Q: What surface of the target does this binder cover?

A: A mostly helical face of a HepT-like domain-containing protein from Salinibacter, where nonpolar side chains and glycines lie among charged residues, many of them arginines.

Q: Here is the target: MTESYLAVAGRIRREVEQIEDVVDRAQAIWADVDPNRPADHRIDAVALNLHGFYAGLERVFKIVAERIDRTVPEGGSWHQELLEQMNTELNGVRPSVLSDDARKKLDRYRGFRHVVRNAHAFEFDPEQIDLLIKRLPDTADLVFRDLRSFADTLDRMASTE

And here is the starting design, a 65-residue minibinder: MTKLDDIETKLGLAYLVYLRLGHPDDFAEEFGVSPETLEKLKKYVEEHTDGPSDYVPAEEKVINQ

How is each swap judged?

A: Each variant is compared with the reference, the best design so far. All structures and effects on binding described here are calculated, with none measured.

Q: What does p.Ser53Glu do in the binder's fourth helix?

A: It is predicted to be harmless. Serine only grazes target Arg25, and glutamate finds no lasting partner. The starting design remains the reference.

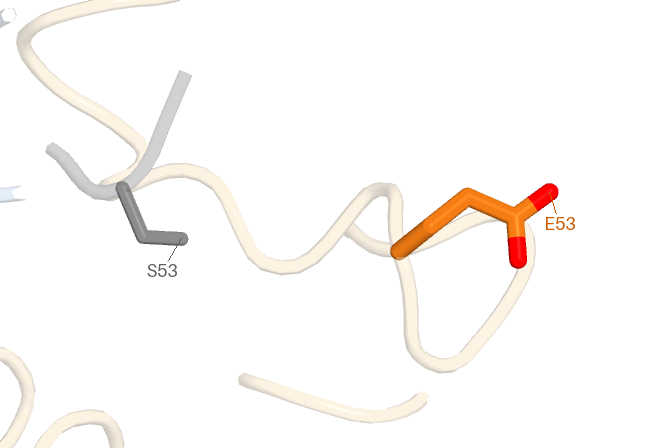
The p.Ser53Glu site, old binder overlaid on the new pose, with the old side chain gray and the new orange; target residues, blue in other close-ups, are too distant to appear. These views use one predicted model apiece and draw its polar contacts as dashes; the discussion ignores those that don't recur across predictions.

Q: And p.Glu30Gln, in the second helix?

A: Predicted binding is about unchanged. Glutamate rests against target His51 and forms salt bridges with Arg113 and Arg117, whereas neutral glutamine merely brushes His51. Those bridges seem dispensable.

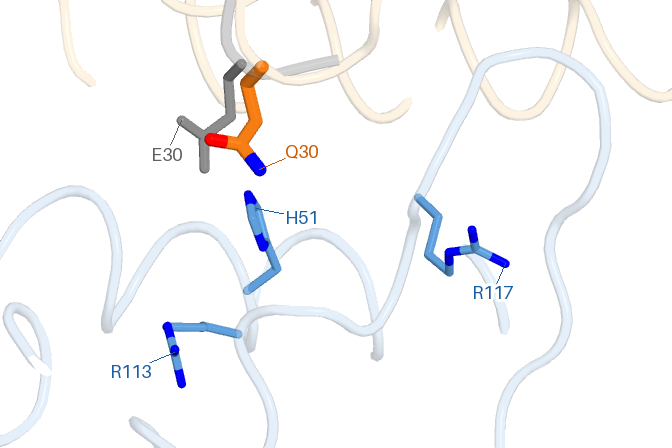
The p.Glu30Gln swap with target His51, Arg113 and Arg117.

Q: What about p.Lys10Leu, in the first helix?

A: This variant is expected to be a weaker binder. Leucine still meets target Asp44 and Phe122, but loses lysine's contact with His41 and its hydrogen bond to the Phe122 backbone. The polar tip probably matters.

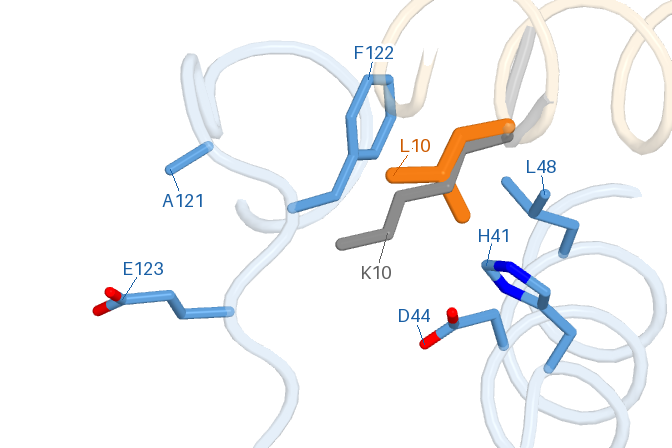
The p.Lys10Leu swap with target His41, Asp44 and Phe122.

Q: One turn along, how does p.Ala14Gly fare?

A: It is predicted to be harmless. Alanine's methyl group sits against target Leu48, which glycine hardly reaches, so that small contact apparently contributes little.

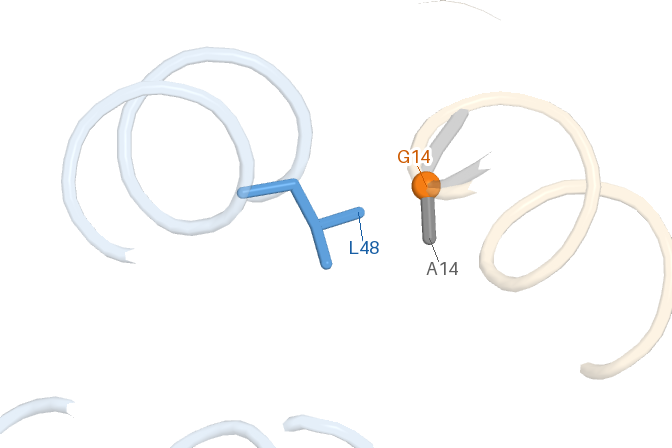
The p.Ala14Gly swap beside target Leu48.

Q: What happens with p.Glu30Ala?

A: The prediction is again harmless. Alanine gives up the salt bridges and the contact with target His51, only skimming Arg117. As with glutamine, losing the charge seems tolerable.

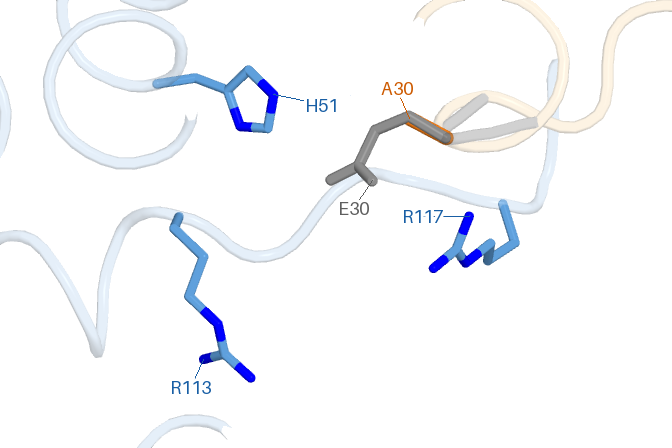
The p.Glu30Ala swap with target His51, Arg113 and Arg117.

Q: And p.Val17His, in the first helix?

A: A much weaker binder is expected. Valine nestles against target Val22, Leu48 and Asn49. With histidine the binder cannot be placed reliably, so its contacts are unknown; a larger, polar ring may simply not fit.

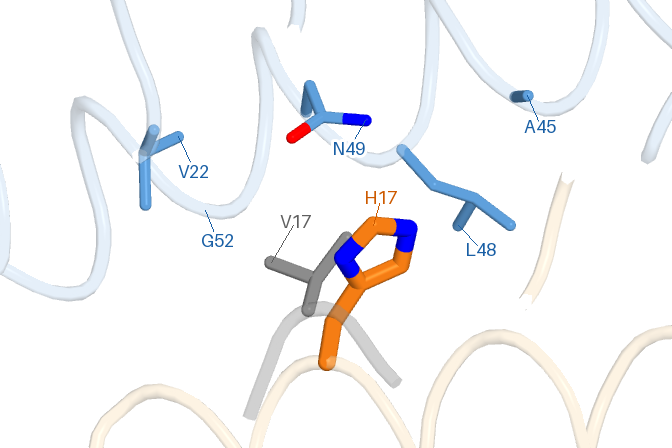
The p.Val17His swap with target Val22, Leu48 and Asn49.

Q: What does p.Tyr44Phe do in the third helix?

A: It is predicted to be helpful, and this variant becomes the reference. Neither ring keeps steady contact with the target, so local contacts do not explain why removing the hydroxyl helps. Elsewhere, binder Glu59 gains a salt bridge to target Arg25 and contacts with Ile29 and Ala45, suggesting an indirect effect.

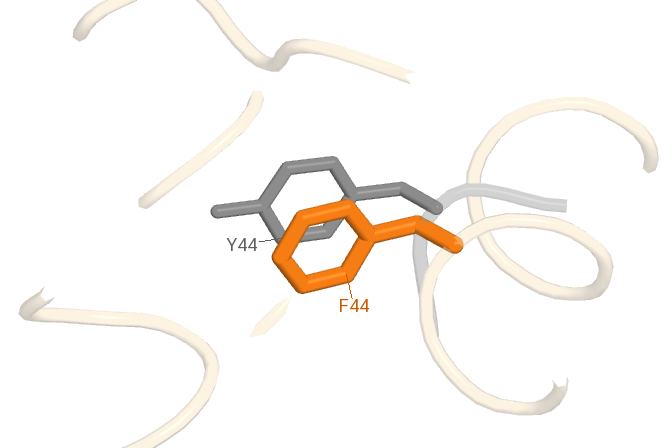
The p.Tyr44Phe site, with no target residue near enough to draw.

Q: How about p.Leu21Gln, late in the first helix?

A: That is predicted to be very harmful. Leucine covers target Ile19, Val22, Gly52 and Gly56. Glutamine meets Gln18 and Val22 and hydrogen-bonds to Arg59 and the Gly52 backbone. Meanwhile, binder Val17 and Phe31 lose target Leu48, and binder His23 loses its hydrogen bond to Arg59. New polar bonds apparently cannot replace the nonpolar fit.

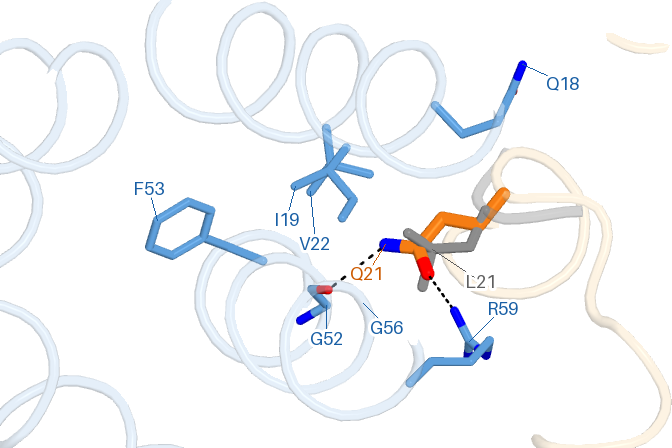
The p.Leu21Gln swap with target Gln18, Ile19, Val22, Gly52, Gly56 and Arg59.

Q: And p.Phe31Asn, in the second helix?

A: The variant is expected to be a far weaker binder. Phenylalanine lies against target Leu48, His51 and Phe122; asparagine instead hydrogen-bonds to His51 and touches Val116. Binder Lys10, Ala14 and Tyr18 also lose contacts, so the ring may help seat the first helix.

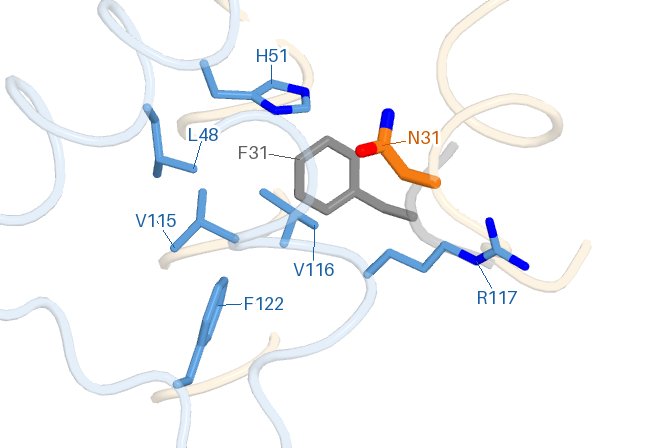
The p.Phe31Asn swap with target Leu48, His51, Val116 and Phe122.

Q: What comes of p.Ile7Tyr, early in the first helix?

A: It is predicted to be harmless, leaving the reference unchanged. Tyrosine leans on target Phe122, which isoleucine only grazes, but the added contact brings no evident benefit.

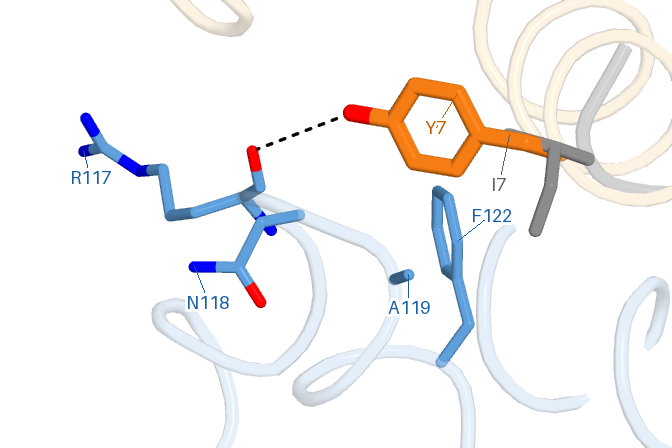
The p.Ile7Tyr swap with target Ala119 and Phe122.

Q: What about p.Asp26Gln, in the second helix?

A: A strongly harmful effect is predicted. The salt bridge to target Arg59 becomes a hydrogen bond from a neutral amide. Binder Phe31 also loses target Leu48 and His51, and binder Glu59 its bridge to Arg25. Both charge and length may matter.

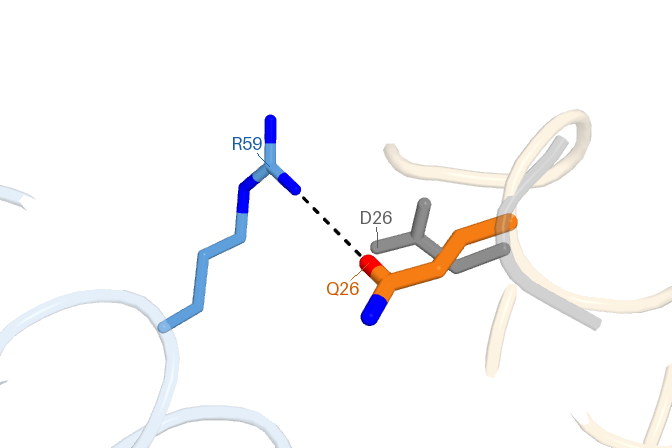
The p.Asp26Gln swap beside target Arg59.

Q: How does p.Glu30Tyr turn out?

A: It is expected to give a much weaker binder. Tyrosine lies against target His51 and Arg117 and trades the Arg113 salt bridge for a hydrogen bond to that residue's backbone. Binder Phe31 loses target Leu48 and His51, and binder Glu59 its Arg25 bridge. Since glutamine and alanine are tolerated in the starting design, bulk is a likelier cause than lost charge.

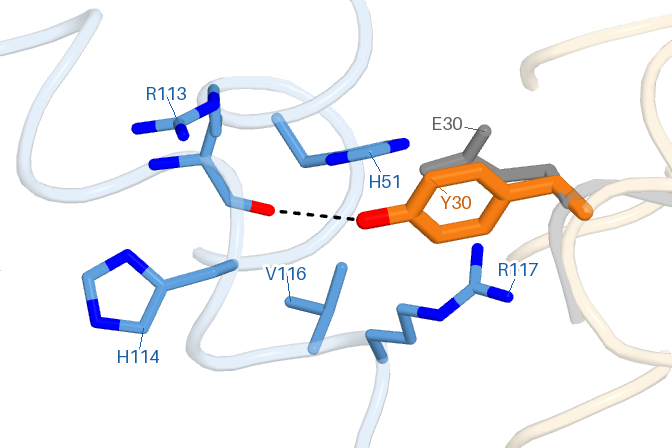
The p.Glu30Tyr swap with target His51, Arg113 and Arg117.

Q: And p.Ile7Val?

A: This is predicted to be harmful. Both side chains scarcely reach target Phe122, so the local contacts offer no explanation. Farther away, binder Glu59 loses target Ile29 and Ala45, and binder Ile63 loses His41, perhaps reflecting a shift in seating.

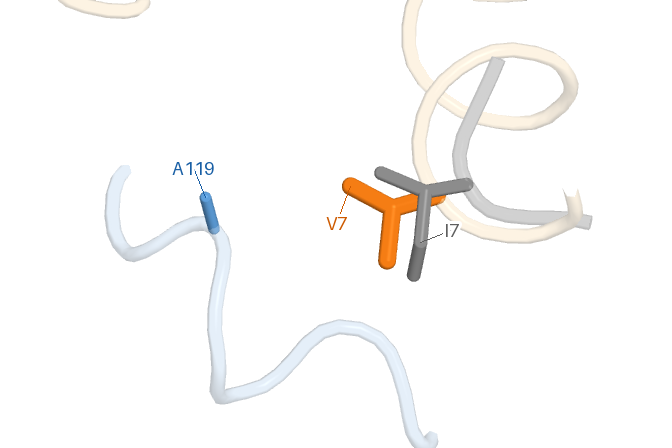
The p.Ile7Val swap near target Ala119.

Q: What does p.Tyr18Phe do in the first helix?

A: A weaker binder is expected. The ring still meets target His51, but the hydrogen bond to it disappears with the hydroxyl. That loss plausibly contributes, although contacts also shift elsewhere, with gains at binder Glu30 and losses at Glu59 and Ile63.

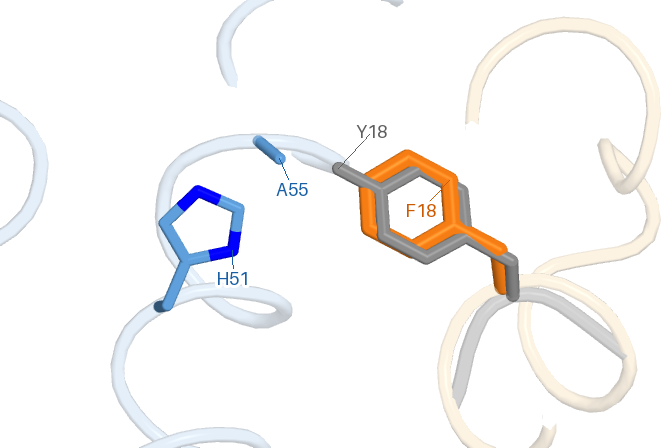
The p.Tyr18Phe swap with target His51 and Ala55.

Q: What about p.Val17Trp?

A: It is predicted to be very harmful. Valine fits against target Leu48 and Asn49 in the reference, while tryptophan yields no trustworthy arrangement of the complex. Together with histidine, this suggests too little room for a ring.

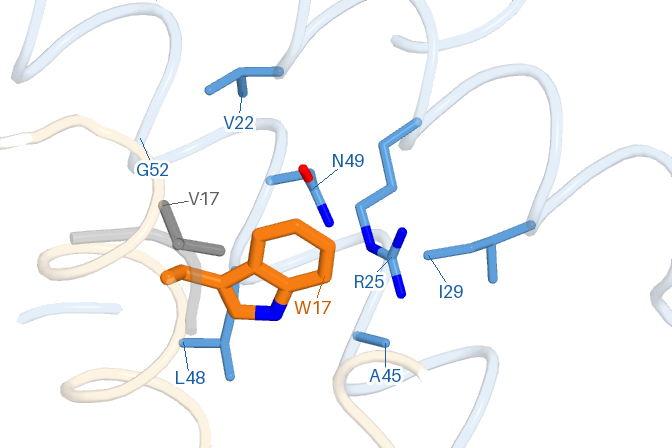
The p.Val17Trp swap with target Val22, Leu48 and Asn49.

Q: And p.Leu11Val, in the same helix?

A: This variant is expected to be a far weaker binder. Leucine reaches target Phe122, whereas the shorter valine holds no steady contact. Binder Lys10 also loses target His41, and binder Phe31 loses Leu48 and His51. Reach probably matters, and valine's lower preference for helices may add to the cost.

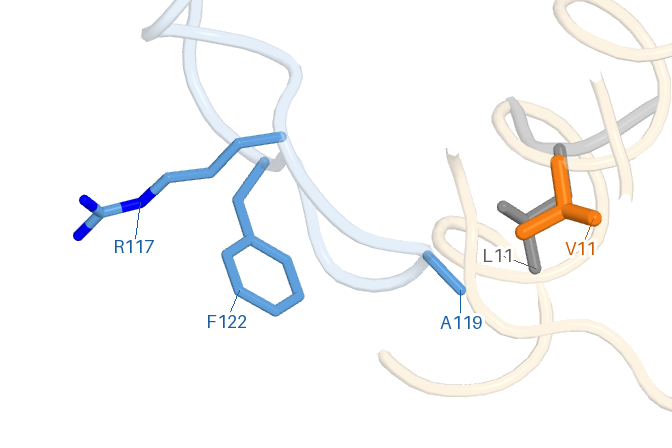
The p.Leu11Val swap with target Arg117, Ala119 and Phe122.

Q: How does p.Asp26Ala fare?

A: It is predicted to be harmful, though less so than glutamine. Alanine only brushes target Arg59, losing the salt bridge, and binder Glu59 loses its links to target Arg25, Ile29 and Ala45. Both replacements point to a need for negative charge here.

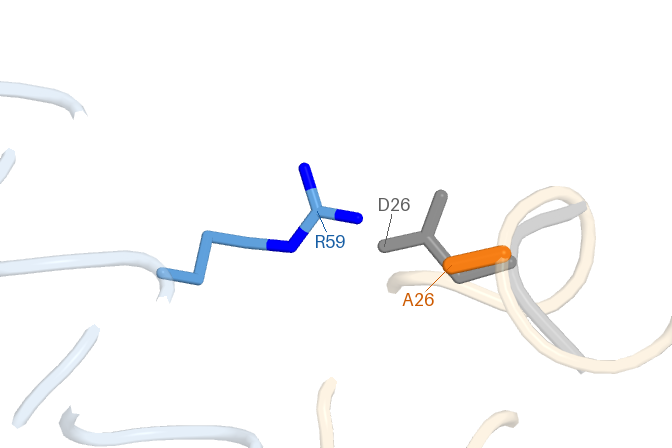
The p.Asp26Ala swap beside target Arg59.

Q: What happens with p.Ala58Leu, in the fourth helix?

A: A stronger binder is expected, and it becomes the reference. Alanine grazes target Arg25 and leucine has no stable target contact, so the benefit is probably indirect. Binder Arg20 gains hydrogen bonds to target Asn49 and the Asp21 backbone, and binder Glu30 settles against Arg117. In exchange, binder Leu13 loses target Asp44, and binder Glu59 loses Ile29 and Ala45.

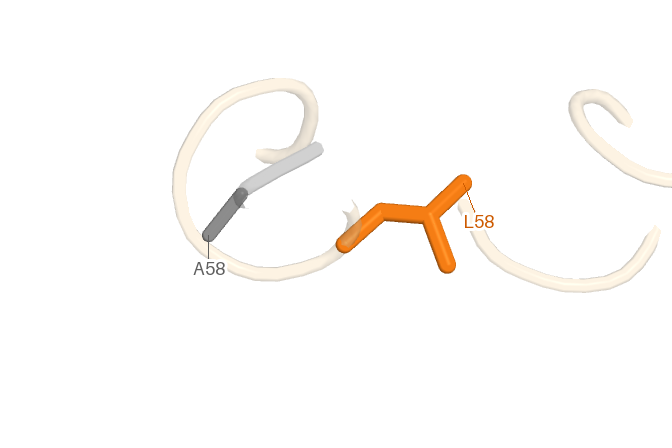
The p.Ala58Leu site, old binder overlaid on the new pose, with no target residue near enough to draw.

Q: Which design is best overall?

A: The one carrying p.Tyr44Phe/p.Ala58Leu. It is expected to be a much stronger binder than the starting design, and its interface is modelled with confidence.

Its sequence is: MTKLDDIETKLGLAYLVYLRLGHPDDFAEEFGVSPETLEKLKKFVEEHTDGPSDYVPLEEKVINQ

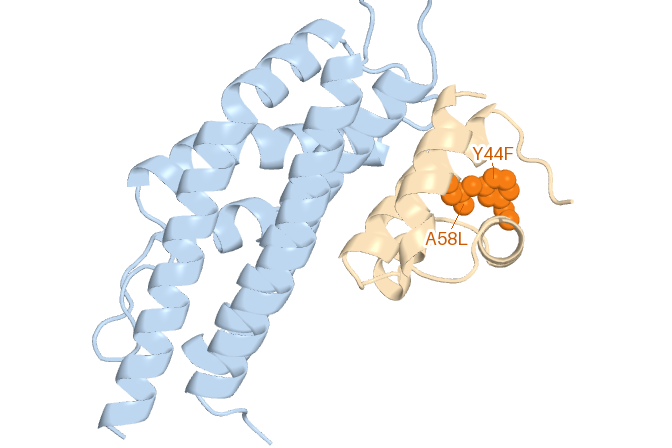
The whole final complex, target pale blue and binder pale orange, with the p.Tyr44Phe/p.Ala58Leu side chains as orange spheres.

Q: So what does this target want from a binder?

A: The predictions favor a closely fitted nonpolar center: compact Val17 against target Leu48 and Asn49, Leu21 over target Ile19, Val22, Gly52 and Gly56, aromatic Phe31 against target Leu48 and His51, and Leu11 long enough to reach target Phe122. Around it they favor specific polar partners: acidic Asp26 for target Arg59, the Tyr18 hydroxyl for target His51, and Lys10 beside target His41, Asp44 and Phe122. They also favor nonpolar Phe44 and Leu58, outside the binder's steady contacts with the target.

There is some latitude at binder positions 14 and 53, and position 30 need not be charged. The predictions argue against rings at 17 or tyrosine at 30, polar amides at 21 or 31, shortening 7 or 11 to valine, and removing the charge at 26.